Our target was a PpiC domain-containing protein.

The target sequence: MDDVDVKDEEAKEVYEQNKDKYISDEKVSAKHILVDDEEKCKEIKEEIDNGLDFSDAAAKYSSCPSSKKGGRLGEFGKGQMVPEFEEVAFNMEEGEISDPVKSQFGYHIIQLDKKVPAEQKSFNEVKDQVKQQLVQQKQFQVYNDNVQKLRGKYNVEMDPKEIIS

The starting design, an 89-residue minibinder: SRDYKKEILEILQEMREAEDEEDIIELAEELLDLFREMLEDAADDDDEEDAKQLYKAFKRMTRPLRELIKHKNKKEIIRTVLSAVLLLF

In silico complex, binder last:
Amino acid sequence: MDDVDVKDEEAKEVYEQNKDKYISDEKVSAKHILVDDEEKCKEIKEEIDNGLDFSDAAAKYSSCPSSKKGGRLGEFGKGQMVPEFEEVAFNMEEGEISDPVKSQFGYHIIQLDKKVPAEQKSFNEVKDQVKQQLVQQKQFQVYNDNVQKLRGKYNVEMDPKEIIS
Amino acid sequence: SRDYKKEILEILQEMREAEDEEDIIELAEELLDLFREMLEDAADDDDEEDAKQLYKAFKRMTRPLRELIKHKNKKEIIRTVLSAVLLLF
Repeated sequence: MDDVDVKDEEAKEVYEQNKDKYISDEKVSAKHILVDDEEKCKEIKEEIDNGLDFSDAAAKYSSCPSSKKGGRLGEFGKGQMVPEFEEVAFNMEEGEISDPVKSQFGYHIIQLDKKVPAEQKSFNEVKDQVKQQLVQQKQFQVYNDNVQKLRGKYNVEMDPKEIIS
Repeated sequence: SRDYKKEILEILQEMREAEDEEDIIELAEELLDLFREMLEDAADDDDEEDAKQLYKAFKRMTRPLRELIKHKNKKEIIRTVLSAVLLLF
């Protein structure tokens, strides 16, 4: 394959024409409590509603190692969590604490800490990505041009109408 | 000591990069074997209630994960296992 190069100005122009493709993923930051039993989960939710701190509840009741971190999960985007959890988390407001959520892992209580909206990425953030995409596009065009040249050469040499004469 | 979280994440990364369905199935079977080893170590780790709860959660995954493997659903295999890592570890 020929080595193609892309200038910053060309990459900037592609970025400006395709800005909608350079939007960051929506993310949330959350905490959770996981227990095996639905009724226990409801009782814990009531304790939280009555003043028990969420991180303290996680440390006290949650059945997984994240309890040592107050239930903190960090940031995650769509496609990273099982659907039942994701659907609830991404439709919550910051600071909201969910009712029990069933998943294959048990029953969760979710606290949404932060919403990170989808944002337009700047050209400088994505310049290398844009350049790489343009290099691939140019390499594909070179390939297609070579295939078309071969088809043209092959068709001329193999045209049945020429042979019949 | 052995870092099961890191090993799981490494297998998931290999699975993301794999294009061949046979490679994806092989990596998924490696995940199941790794879960079995993790569960055996957790059973031997006396006094760690967290290890027992982790065991129960991953044991529940085995049947659904085998169905995803049977149907060669790379995207859902990765999503399910990544969710377990994020939610449980």

All the structures and binding effects you will meet here were computed by a model, not measured.

In the first round, R79H and L87I together probably lowered affinity sharply, according to the model, which could no longer place the binder with confidence. Both sites lay on the binder's fourth helix. Arg79 had made a salt bridge to the target's Glu86 and a hydrogen bond to its Met81 backbone, while Leu87 had nestled among the target's His32, Leu73, Met81, Phe85 and Phe105. Histidine is shorter than arginine and mostly uncharged, and isoleucine branches closer to the backbone than leucine, so either could have spoiled the fit.

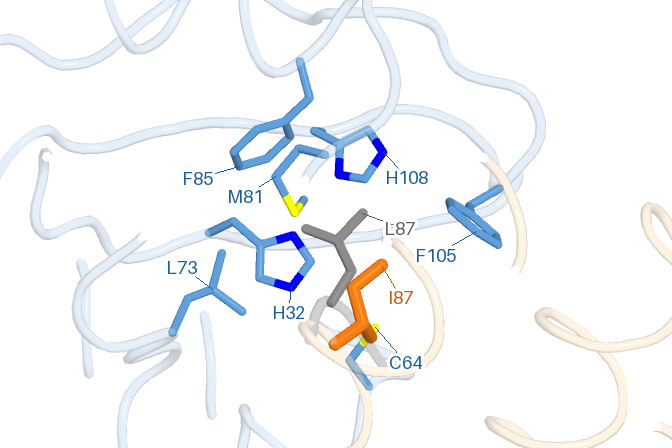
L87I near the target's His32, Leu73, Met81 and Phe105, with the old side chain gray, the new one orange and target residues blue. In every panel, a dashed line is a polar contact in that particular model; the description keeps to bonds found in a majority of the models.

Under L82Y, also on the fourth helix, predicted binding was roughly preserved. Leu82 had rested against the target's Gln80, and the larger tyrosine reached its Met81 as well. Small gains and losses elsewhere may have cancelled out, and the starting design remained the parent.

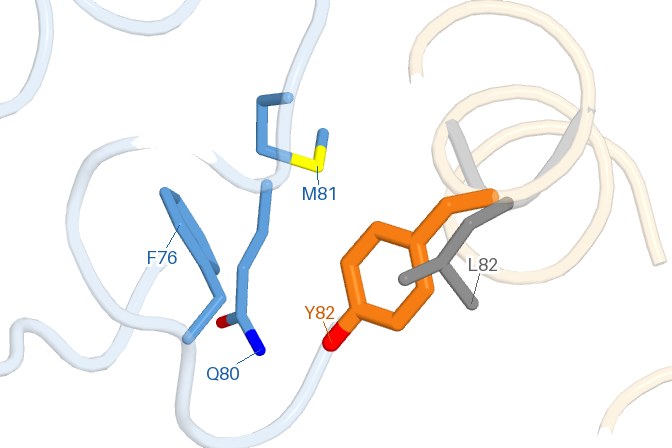
L82Y beside the target's Phe76, Gln80 and Met81.

A57L, on the third helix, made predicted binding stronger and gave us a new parent. Alanine had made no lasting contact, whereas leucine reached the target's Pro65, so a longer hydrophobic side chain plausibly filled an empty space. The fourth helix adjusted too: the binder's Leu86 met the target's Phe76, and its Leu87 traded the target's His32 for Cys64.

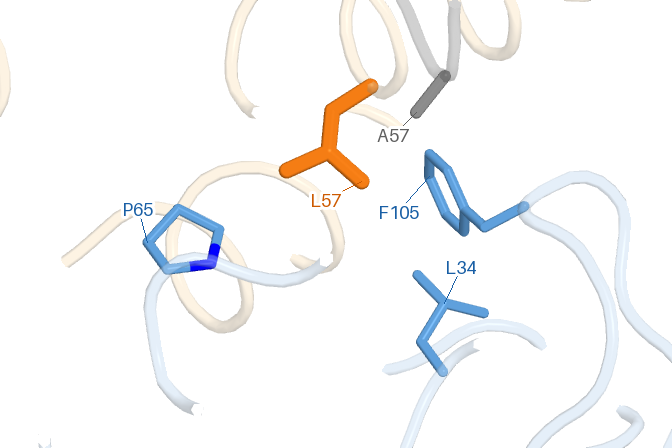
A57L with the target's Leu34, Pro65 and Phe105.

Per the model, R79M with F89E probably cut affinity severely, leaving no reliable bound arrangement. Methionine kept much of Arg79's length but lacked the charge to pair with the target's Glu86. At the binder's tail, where Phe89 had hydrogen-bonded through its backbone to the target's Lys69, glutamate replaced an aromatic ring with an acid. This round could not separate the two effects.

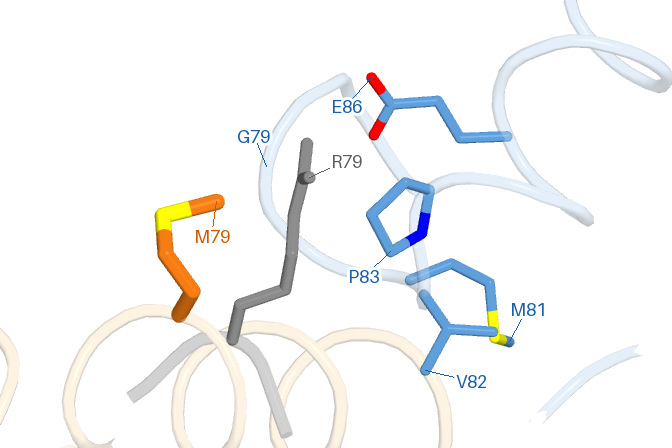
R79M, laid onto the parent's pose, near the target's Met81, Pro83 and Glu86.

With E49K, on the third helix, modelled binding improved, and the mutation was carried forward. Glu49 had no consistent partner, and lysine only grazed the target's Ala59 and Ser67. Meanwhile the binder's Leu57 shifted from the target's Pro65 to Phe105, joined there by the binder's Met61. The target is acidic overall, so the charge reversal may have helped, but the lysine's own contacts explained little.

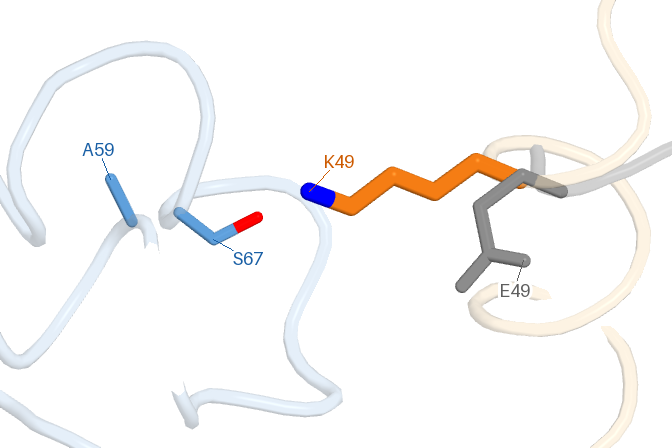
E49K next to the target's Ala59 and Ser67.

R79P made predicted binding far weaker, and the model found no convincing way to dock the binder. Proline could replace neither arginine's salt bridge to the target's Glu86 nor its hydrogen bond to the Met81 backbone. It also lacks the amide hydrogen that a helix needs, so it may have distorted the fourth helix.

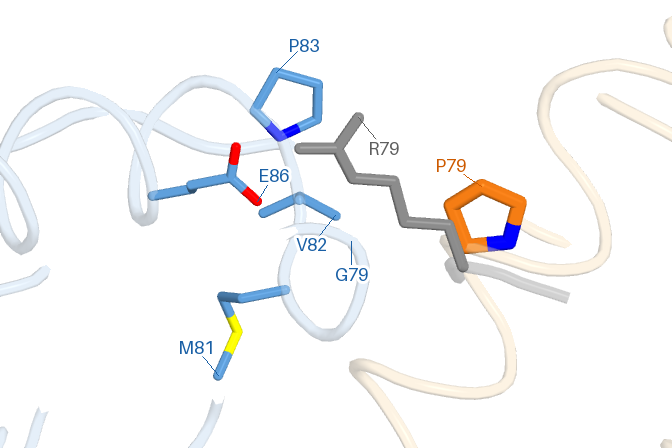
R79P with the target's Gly79, Met81, Pro83 and Glu86.

The model suggested that S83Y greatly reduced affinity. Ser83, on the fourth helix, had been tucked against the target's Met81 and Phe105, hydrogen-bonding to the backbone of its Gln80 and Val82. With tyrosine the binder moved to a different pose, where the new residue met the target's Met158, Asp159 and Glu162. I read that as a snug polar site with no room for a ring.

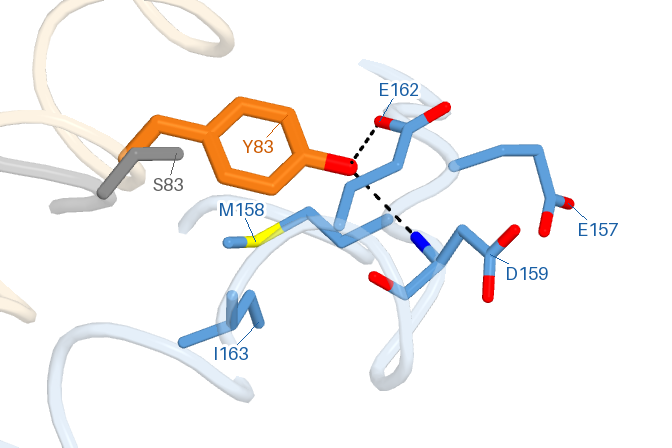
S83Y, with the old binder laid onto the new pose, near the target's Met158, Asp159 and Glu162.

Binding under R60K, on the third helix, was predicted to be about the same, so the parent stayed. Arg60 had lain against the target's Phe105, and lysine did likewise, although the binder's Met61 lost touch with that ring. Both side chains offer a long aliphatic stem and a positive tip, which may be why they were interchangeable.

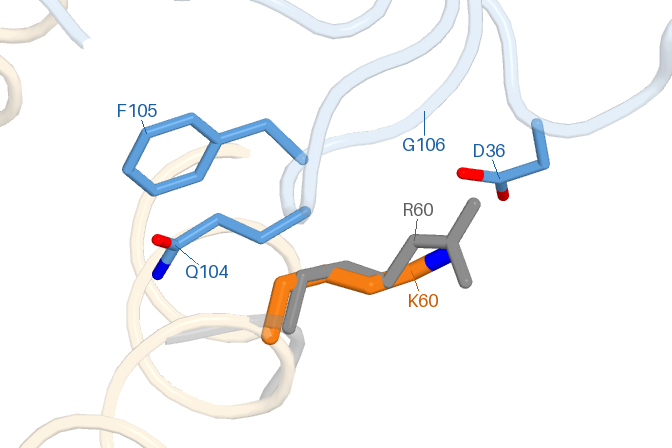
R60K among the target's Asp36, Gln104 and Phe105.

R60D made computed binding much weaker. The pose changed, and aspartate held no stable contact with the target. It was probably too short to cover the target's Phe105, and its charge would repel the target's Asp36, Arg60's salt-bridge partner in the starting design. Together with the lysine result, this argued for length and positive charge here.

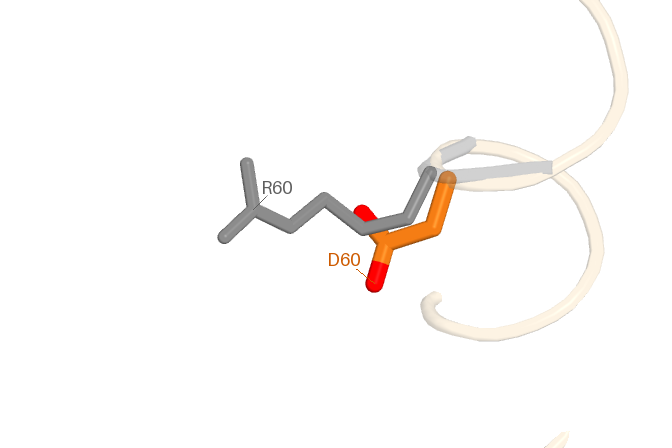
R60D, with the old binder laid onto the new pose and no target residue close enough to draw.

By the model's estimate, L87M probably lowered affinity a great deal, and no trustworthy complex emerged. In the parent, Leu87 had pressed against the target's Cys64 and Phe105. Methionine is also hydrophobic, but unbranched and more flexible, so this pocket appeared to care about shape as well as greasiness.

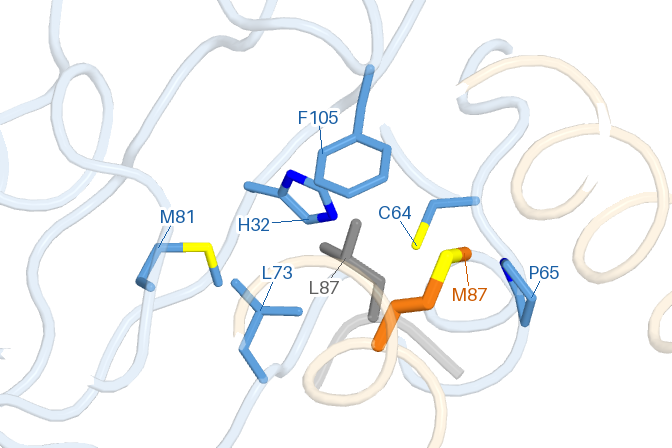
L87M, laid onto the parent's pose, among the target's His32, Cys64, Leu73 and Phe105.

Under L82R and L87Q together, predicted binding was badly impaired, with the binder's placement left uncertain. Arginine brought a charge to where Leu82 had touched the target's Gln80, and glutamine put a polar amide where Leu87 had met its Cys64 and Phe105. Burying that amide would be costly, and position 87 had already proved sensitive, but the arginine may have contributed.

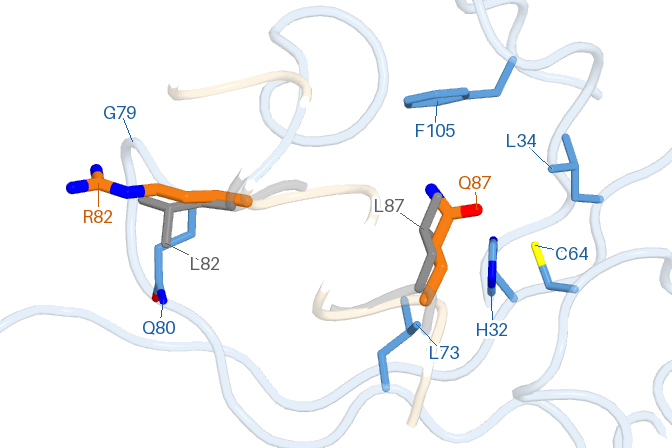
L87Q and L82R with the target's Cys64, Leu73, Gln80 and Phe105.

R79E made expected binding far weaker, again without a dependable pose. Arginine had lain along the target's Gly79 and Pro83 while bonding to its Met81 backbone and Glu86. Glutamate would set one negative charge against another. Every replacement tried here had removed the long, positive hydrogen-bond donor, which suggested that it anchored the complex.

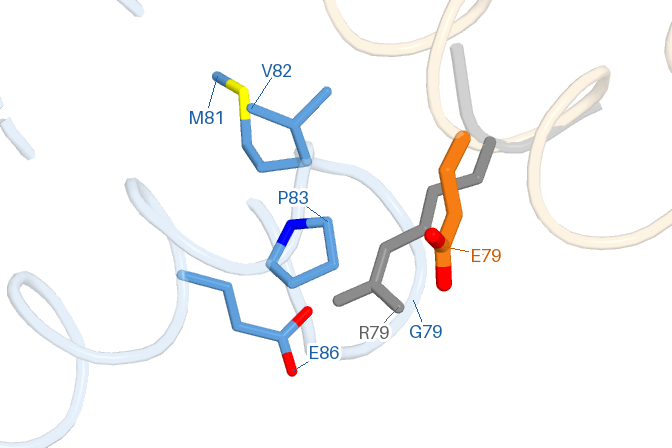
R79E near the target's Gly79, Met81, Pro83 and Glu86.

Per the model, F89M probably reduced affinity substantially. The backbone hydrogen bond from this terminal residue to the target's Lys69 disappeared, and methionine found no lasting partner. On the third helix, the binder's Gln53 also lost its hold on the target's Cys64, Pro65 and Ser67, despite some gains along the fourth. A backbone bond does not itself require phenylalanine, so perhaps the ring had helped position the tail.

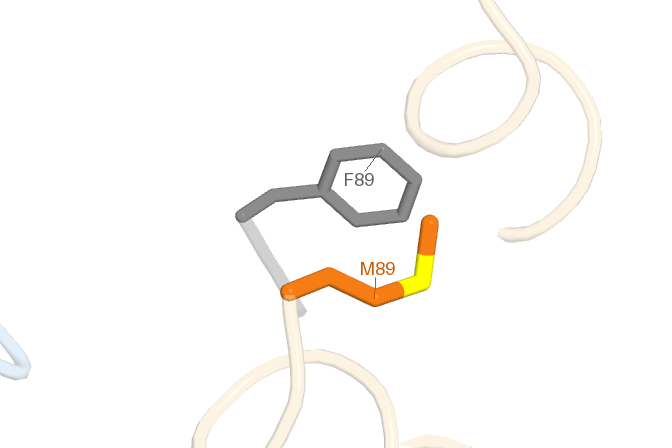
F89M, with no target residue close enough to draw.

Modelled binding under M61Y and F89H was heavily impaired, and the binder could not be placed reliably. Met61, on the third helix, had leaned on the target's Phe105, where a rigid tyrosine might crowd its neighbours. Histidine kept a ring at position 89, but a smaller, more polar one that may not have held the backbone by the target's Lys69. Either or both could have been responsible.

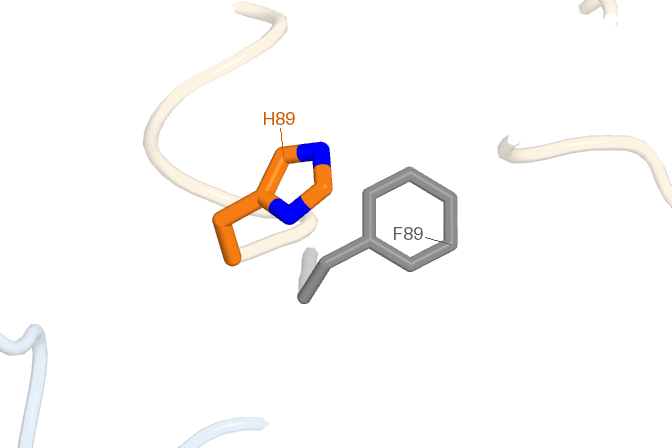
F89H, laid onto the parent's pose, with no target residue close enough to draw.

P64A with L82V made predicted binding much weaker. Yet alanine, on the third helix, still touched the target's Gln104 as proline had, and valine still touched its Gln80 as leucine had. The local contacts therefore did not explain the drop. Farther away, the binder's Gln53 again let go of the target's Cys64, Pro65 and Ser67, hinting at a shift in how the helices sat.

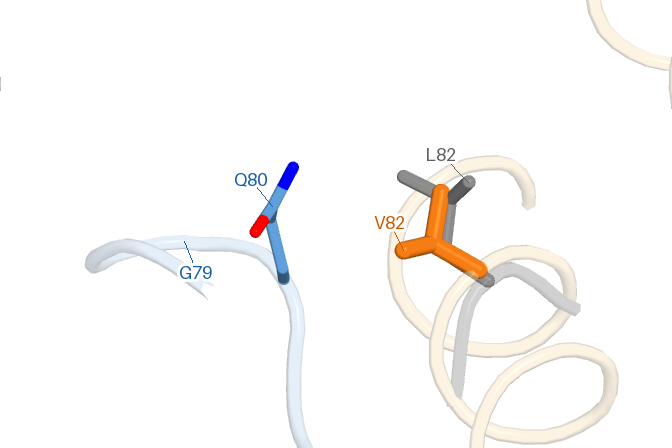
L82V beside the target's Gly79 and Gln80.

The model indicated that L57I with L86I probably boosted affinity, and this pair became the parent. Ile57 kept leucine's contact with the target's Phe105. Ile86, on the fourth helix, retained the target's Phe76, Gln80 and Met81 and added Leu73. The binder's Lys56 also reached the target's Ser63, and its Arg60 gained hydrogen bonding with the target's Gln104. Changing the branching while staying hydrophobic may have tightened the fit, though neither mutation could be credited alone.

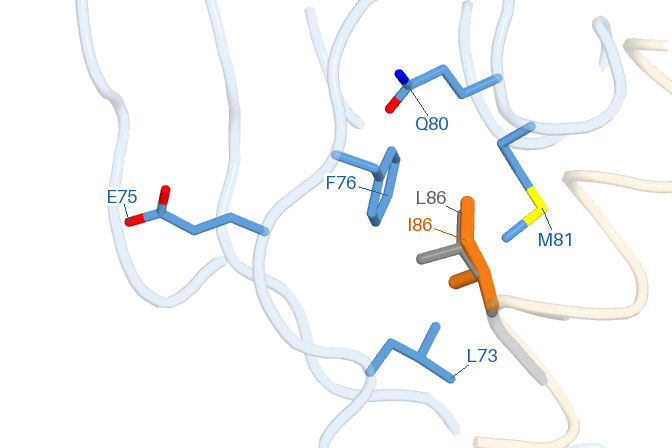
L86I among the target's Leu73, Phe76, Gln80 and Met81.

When L82Y was tried on this parent, predicted binding was essentially preserved, and the mutation was not kept. Tyrosine simply took over leucine's contact with the target's Gln80, while the binder's Leu87 slipped away from the target's Leu73. As before, the ring was accommodated without apparent benefit.

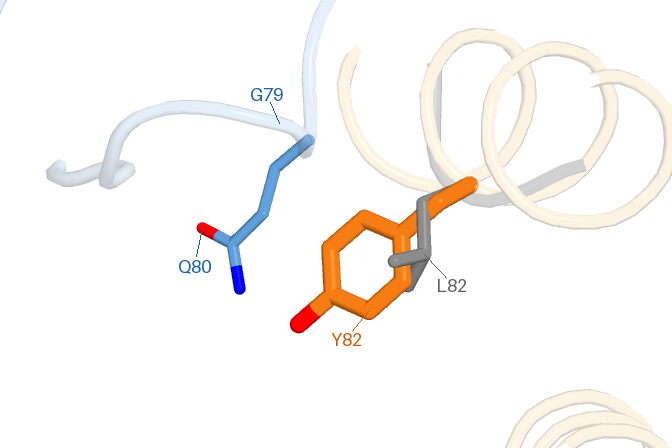
L82Y next to the target's Gly79 and Gln80.

The best design was therefore the one carrying E49K, A57I (by way of leucine) and L86I. It was predicted to bind far better than the start, with a confidently modelled interface.

Its sequence: SRDYKKEILEILQEMREAEDEEDIIELAEELLDLFREMLEDAADDDDEKDAKQLYKIFKRMTRPLRELIKHKNKKEIIRTVLSAVILLF

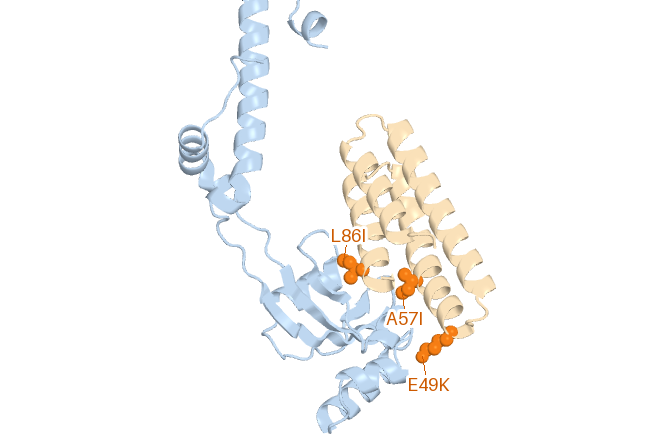
The final complex, with the target pale blue, the binder pale orange and side chains that differ from the start as orange spheres.

So what did this target want? The predictions favored two helices gathered around its Met81 and Phe105. On the binder's fourth helix, that meant arginine at 79 to reach the target's Glu86, a small hydrogen-bonding serine at 83, and leucine at 87 in the hydrophobic pocket. Isoleucine suited 86, at least alongside Ile57, while 82 accepted leucine or tyrosine. At the tail, phenylalanine was preferred at 89.

On the binder's third helix, the predictions favored a branched hydrophobic residue at 57, lysine over glutamate at 49, and a long, positive side chain at 60. In the final model, the binder's Lys56 and Arg60 paired with the target's Asp36, Asp50 paired with the target's Lys68, and Gln53 held the target's stretch from Ser63 to Ser67, although positions 50, 53 and 56 were never varied.

The predictions argued against losing the arginine at 79, putting an acid at 60, adding bulk at 83, or making even a mild-looking methionine swap at 87 or 89.